Researcher: The target is an aminoacyl-tRNA synthetase class I anticodon-binding domain-containing protein from Actinomycetota.

Target sequence: MSRDELLERFSLERVGASPATFDYDKLDWMNGVYLRGLDPVEYADRLLAHLREQGYDWPEELVRDAAPLVQEKISRLGDFPAFAGFLFGDVEPDRGLLDPDVLESAADALEAVEPFETEQIEAALKSLCDRLGLKPRQAFQPIRVAVTGSKVSPGLYESLALLGRDESLVRLRRAAAARL

Starting minibinder: SMSPEEKREMIALLSRMLSNLKKRKGRYITKLSETDDDIEADDLSEKIQILKDDIQFVKDALKEVKQ

A model of the two together, with the target as the first chain:
């Protein structure tokens, strides 16, 4: 049974006695339930197919690696470019949300991380927060904005790992300089 | 109304969705119990609540389809 068939049949069964209550927000939420309920491999396959249909030529491996980070965060496959596009292209962070001292310190801390993977990145950034006397909430927002271009993104540690050390450092240091 | 065949297909699909949602929620509960990062904890708590609502929705749908 396809997604559209599921949604159609599911909606008809639940609203059959009260058809006037059709709600686009409810359909969007139901679509999100369906996508979140897919097997992770099937979700990634559908995501990649959708992106190809829309004309994106993004690397398959990176799309598949990013898919688990977005499956629970977006209700539509079409939301992926806006939500995770920072992995595939440049960003323009809101300068008002940047903190040059935090960003330079983060770049220095992340430069030494080996391997550049989620656990090691997490440890480095937590150690950075301790050294700066900041709570993660205070320190991580400027980092998130610098790297992803938004206050809302996939998990920060996972995003940095997927983006890679070199690109993460470039974005952090560039954002620190731009705040000036 | 659905044919018996369509009911069986819907039940199978909803059951698979329920299993996947429960497994994912379990992973997030474990991560939440292990984190001392306030931002991560808030994000996990939000995801867990979304999955709880999804699970209840699918459970209710299964009950309706099976009647």
């Amino acid at each position: 049974m396809s997604r559209d068939e599921l949604l159609e049949r599911f909606s008809l069964e639940r609203v059959g006695a009260s058809p006037a209550t059709f709600d686009y927000d409810k359909l969007d939420w139901m679509n999100g339930v369906y996508l979140r309920g897919l097997d992770p491999v099937e979700y990634a396959d559908r995501l990649l197919a959708h992106l190809r249909e829309q004309g994106y030529d993004w690397p398959e491996e990176l799309v598949r690696d990013a898919a688990p980070l977005v499956q629970e965060k977006i209700s539509r496959l079409g939301d992926f470019p806006a939500f995770a596009g920072f992995l595939f292209g440049d960003v323009e962070p809101d300068r008002g949300l940047l903190d040059p001292d935090v960003l330079e310190s983060a770049a220095d801390a992340l430069e030494a991380v080996e391997p550049f993977e989620t656990e090691q990145i997490e440890a480095a950034l937590k150690s950075l927060c301790d050294r700066l006397g900041l709570k993660p909430r205070q320190a991580f927002q400027p980092i998130r904005v610098a790297v992803t271009g938004s206050k809302v993104s996939p998990g920060l540690y996972e995003s940095l790992a997927l983006l890679g050390r070199d690109e993460s450092l470039v974005r952090l240091r560039r954002a620190a300089a731009a705040r000036l | 109304s659905m044919s018996p065949e369509e009911k069986r297909e819907m039940i199978a699909l909803l059951s698979r969705m329920l299993s996947n949602l429960k497994k994912r929620k379990g992973r997030y509960i474990t991560k939440l119990s292990e984190t001392d990062d306030d931002i991560e904890a808030d994000d996990l708590s939000e995801k867990i609540q979304i999955l709880k609502d999804d699970i209840q929705f699918v459970k209710d749908a299964l009950k309706e389809v099976k009647q």

Modeller: Every structure and binding outcome here is computed, and none is measured.

Researcher: Is binding lower or higher after I50W, in the binder's second helix?

Modeller: Lower, by prediction. Neither this candidate nor the starting design has a reliable placement on the target, so contacts cannot explain why the bulkier ring fares worse.

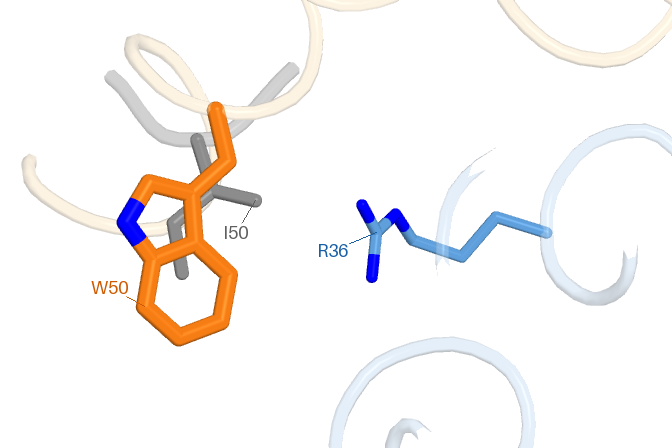
I50W near target R36, with the old side chain gray, the new one orange and target residues blue. Throughout, dashed lines are the polar contacts of just the one model drawn; the text goes by what most predictions agree on, which may be fewer bonds.

Researcher: Estimate whether Y28V, in the first helix, improves, impairs or maintains binding.

Modeller: It likely maintains predicted binding. The smaller valine makes no consistent contact with the target, and tyrosine stays.

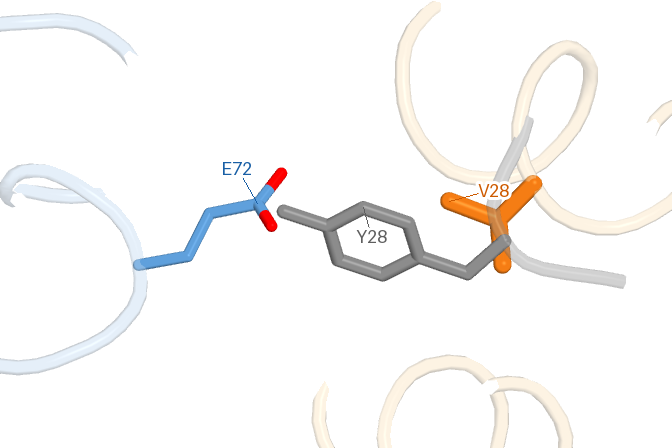
Y28V with target E72.

Researcher: Rate M17H, also in the first helix, as positive, negative or null for affinity.

Modeller: Negative, the prediction suggests. A polar ring replaces a flexible hydrophobic chain, but without a trustworthy bound arrangement for either, the cause is unclear.

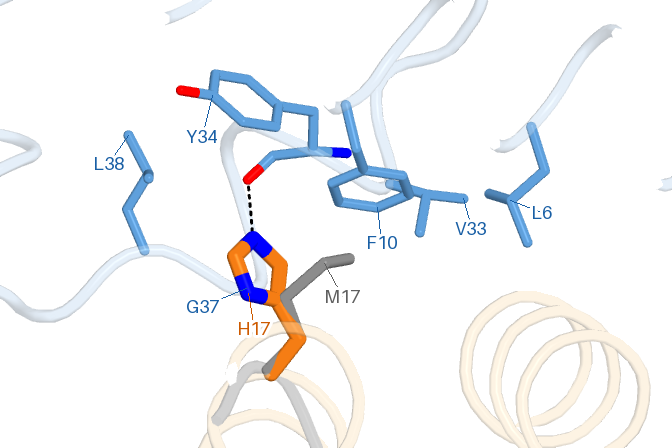
M17H with target L6, F10, V33, Y34, G37 and L38.

Researcher: After E40L, in the second helix, how well does the binder bind?

Modeller: Far better than before, as modelled, making this the best design so far. Leucine has no persistent target contact, so the gain is not directly explained. Removing a negative charge near target E122 may ease repulsion, or leucine may steady the helix.

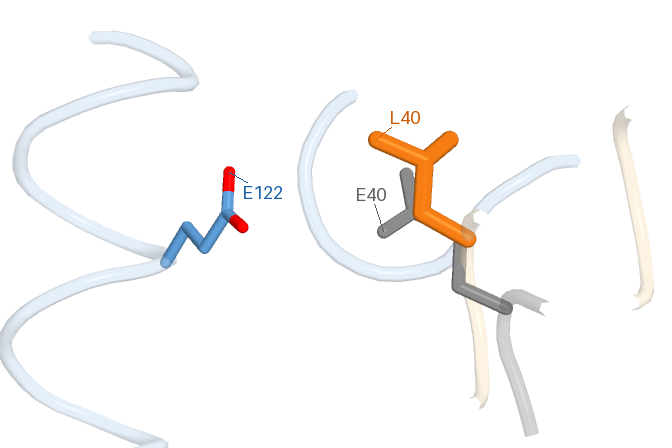
E40L with target E122.

Researcher: With E40L carried forward, is binding lower or higher after L21M in the first helix?

Modeller: Neither; it is predicted to be essentially the same. Leucine rests against target R36 and G37, methionine against V33 and G37. Contacts appear elsewhere, including a salt bridge from binder E46 to target K73, without a net benefit. Either hydrophobic chain seems to fit, and leucine stays.

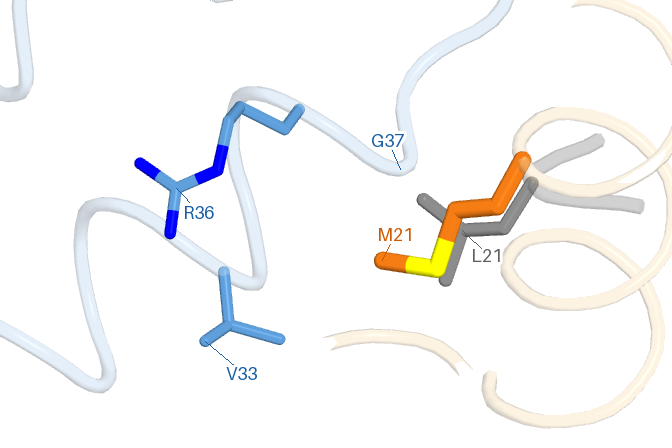
L21M with target V33, R36 and G37.

Researcher: Does K47M, in the second helix, improve, impair or maintain binding?

Modeller: It is expected to maintain it. Lysine lies against target E72; methionine touches both E72 and K73, while binder R24 gains a hydrogen bond to target Q71. A long side chain may matter more here than its charge. The substitution is not kept.

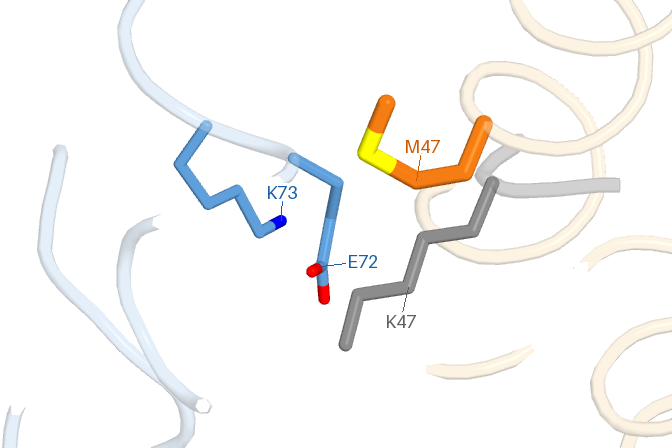
K47M with target E72 and K73.

Researcher: Is K52H, in the same helix, positive, negative or null for affinity?

Modeller: Positive, in the prediction. Neither residue holds a contact with the target, but binder S1 gains a backbone hydrogen bond with target R9, and binder E6 settles against target M1. The benefit is presumably indirect. K52H joins E40L in the best design so far.

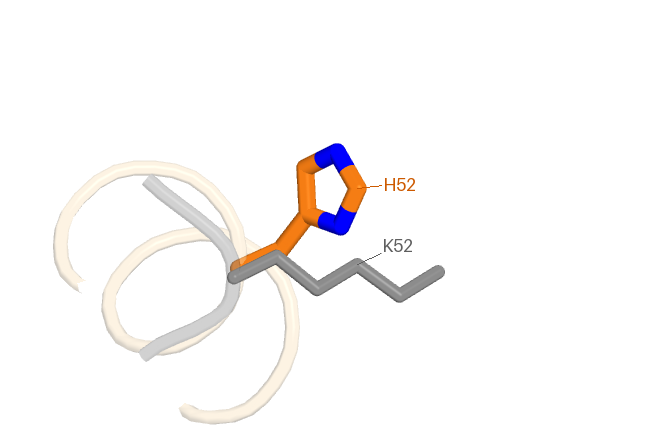
K52H, with no target residue close enough to draw.

Researcher: How well does it bind after I39L, early in the second helix?

Modeller: About as well as before, by prediction. Isoleucine touches target R137, and leucine also reaches F140, but the binder's S1 hydrogen bond and E6 packing disappear. These changes may offset each other, and isoleucine stays.

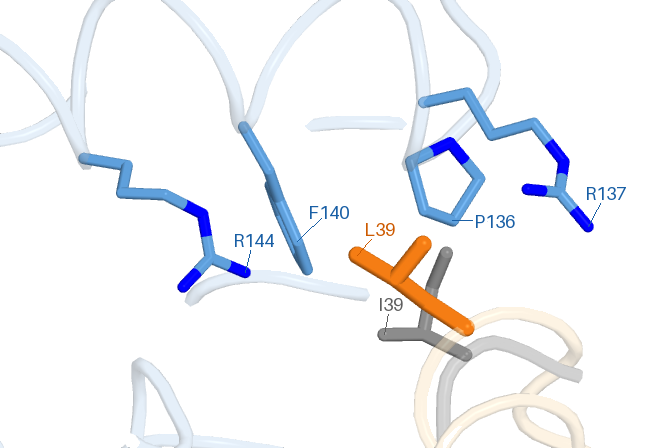
I39L with target P136, R137, F140 and R144.

Researcher: Back at binder position 50, is binding lower or higher after I50T?

Modeller: Much lower, as computed. Both residues touch target R36, but binder S1 loses its hydrogen bond with target R9, and binder N20 its packing against target D39. Threonine is smaller and more polar. Since tryptophan also fares worse, the position seems to prefer a medium-sized hydrophobic chain beside the arginine's carbon stem.

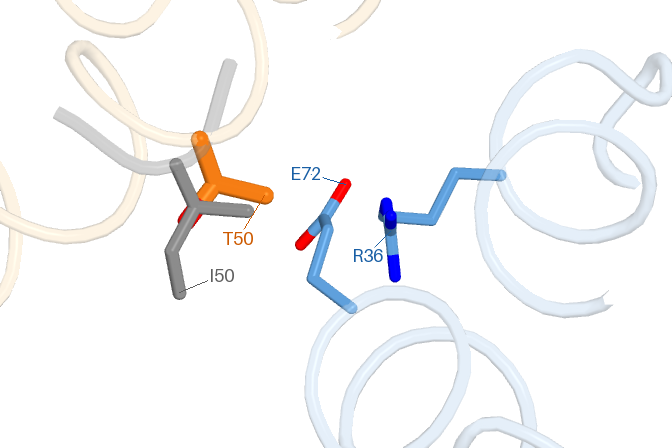
I50T with target R36 and E72.

Researcher: Estimate whether the neighbouring substitution L51V improves, impairs or maintains binding.

Modeller: It likely impairs modelled binding severely. Leucine just grazes target E72, while valine has no lasting contact, and the binder's N-terminal contacts rearrange. So light a touch hardly explains the drop; valine's lower preference for helices may contribute.

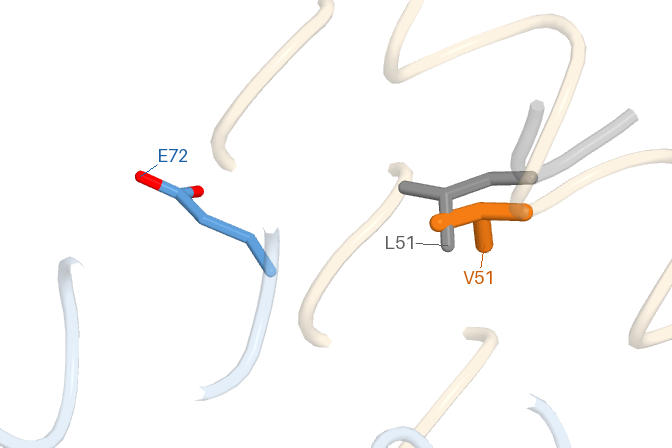
L51V with target E72.

Researcher: How would you rate D43S, in the second helix, for affinity?

Modeller: Strongly negative, by prediction. Aspartate forms a salt bridge with target K73, which the short, neutral serine cannot replace. Binder D37 also loses its hydrogen bond to target Y157 and takes over from binder D36 in pairing with target K126. The charge at position 43 probably anchors this region.

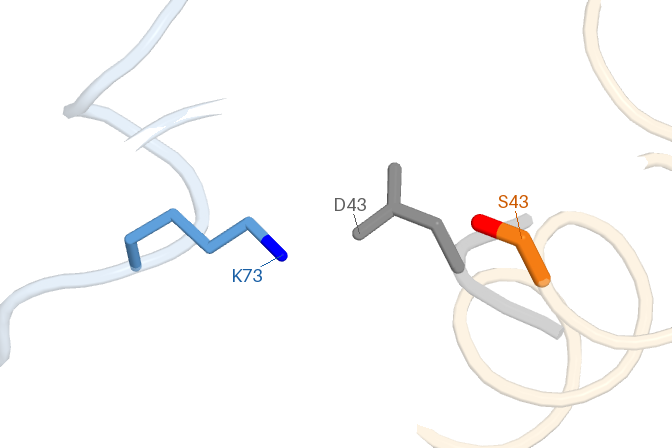
D43S with target K73.

Researcher: After A61Q, late in the second helix, how well does it bind?

Modeller: Far less well, as modelled. Both residues touch target F10, but with glutamine, binder M10 loses that ring and other N-terminal contacts shift. A longer, polar chain may crowd a hydrophobic patch where alanine fits closely.

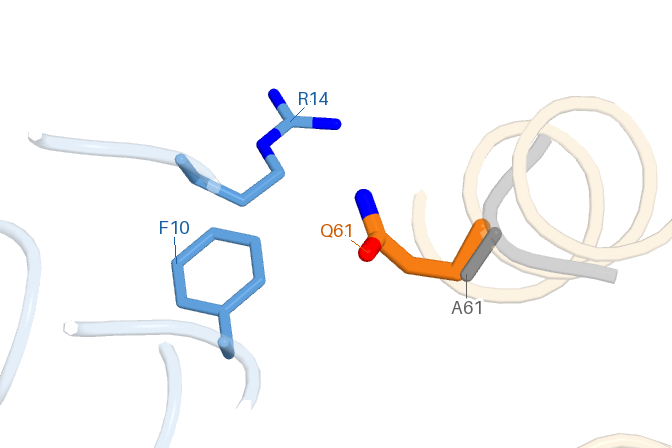
A61Q with target F10 and R14.

Researcher: Is binding lower or higher after E6D, in the first helix?

Modeller: Predicted binding is lower. Aspartate keeps the salt bridge with target R9 but gives up the packing against target M1, and the binder's S1 hydrogen bond goes too. Glutamate's extra reach appears to count even when charge is preserved.

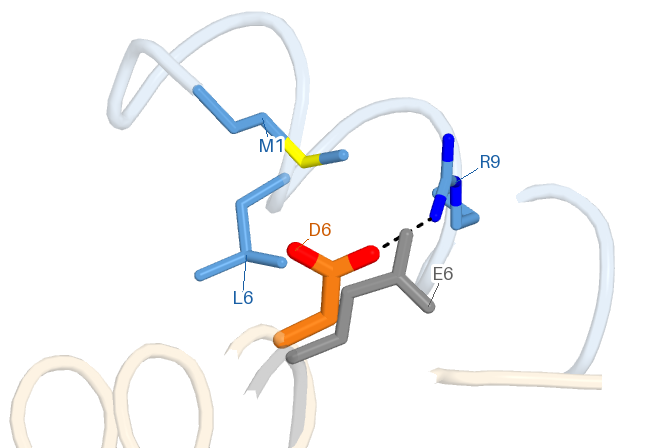
E6D with target M1, L6 and R9.

Researcher: Does D54S, in the second helix, improve, impair or maintain binding?

Modeller: It is expected to improve it. Serine stays against target V33 and trades aspartate's salt bridge with target R36 for a hydrogen bond. Binder N20, R24 and I50 gain packing against target G37, Q71 and E72 respectively, though packing on target R3 and D39 is lost. A small neutral group may sit more comfortably beside valine. D54S is carried forward.

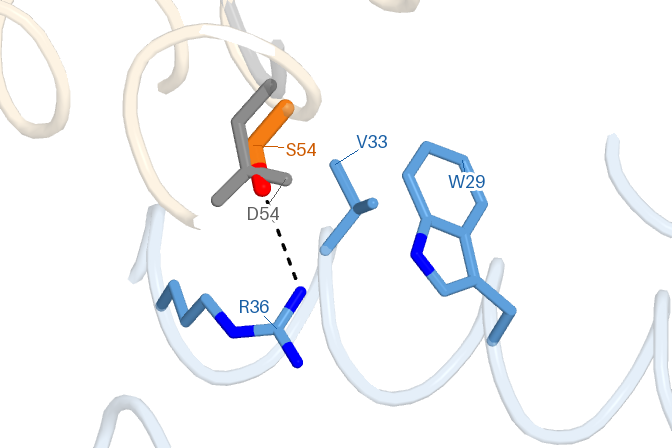
D54S with target W29, V33 and R36.

Researcher: Rate L51Y, in the same helix, as positive, negative or null for affinity.

Modeller: Negative, as computed. Leucine touches target E72; tyrosine adds a hydrogen bond to it and reaches target R36. However, binder R24 and I50 lose their new packing, and binder D36 its salt bridge with target K126. The ring may displace its neighbours. Given valine's result too, leucine's size and shape seem to suit this spot.

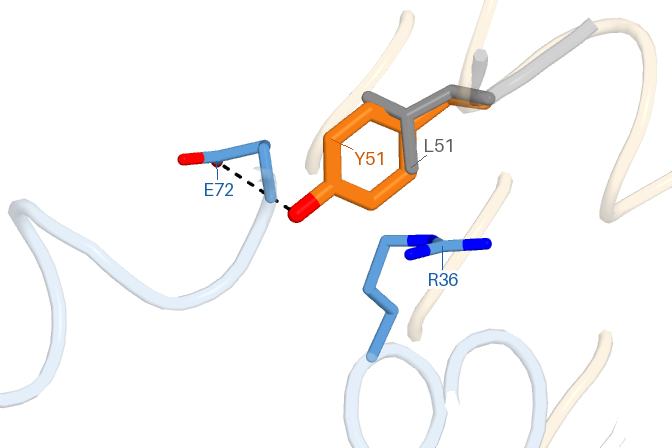
L51Y with target R36 and E72.

Researcher: Which design comes out best overall?

Modeller: The candidate carrying E40L, K52H and D54S. It is predicted to bind far better than the start, with a confidently modelled interface.

Its sequence: SMSPEEKREMIALLSRMLSNLKKRKGRYITKLSETDDDILADDLSEKIQILHDSIQFVKDALKEVKQ

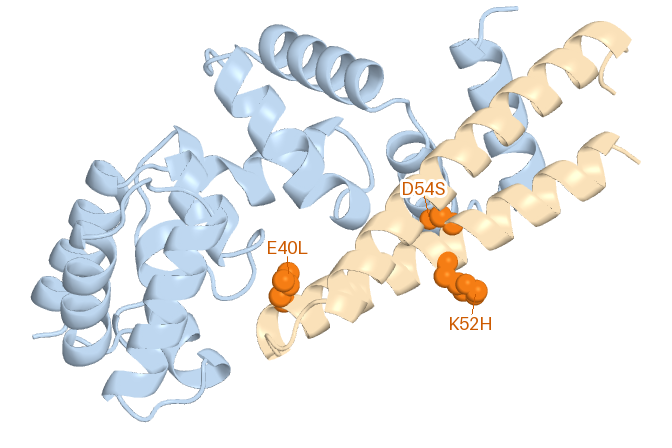
The whole final complex, with the target pale blue, the binder pale orange and side chains that differ from the start as orange spheres.

Researcher: What does this target want from a binder?

Modeller: The predictions favor hydrophobic cover for target F10, supplied by binder M10, L14, F57 and a small A61, with binder M17 and F57 against target V33. Around target R36 and E72, they favor medium-sized aliphatic chains at binder positions 50 and 51, with a small neutral hydrogen-bonding residue at 54.

Acidic binder residues meet the target's positive charges: E6 with R9, D36 with K126, D42 with R137, D43 and E46 with K73, and E64 with R14. Of these, substitutions probe only binder D43, where charge seems essential, and E6, where length helps.

The predictions also favor binder L40 and H52, although neither keeps a direct contact, and tolerate the alternatives tried at 21, 28, 39 and 47. They argue against histidine at 17, tryptophan or threonine at 50, valine or tyrosine at 51, glutamine at 61, removing the acid at 43 and shortening the one at 6.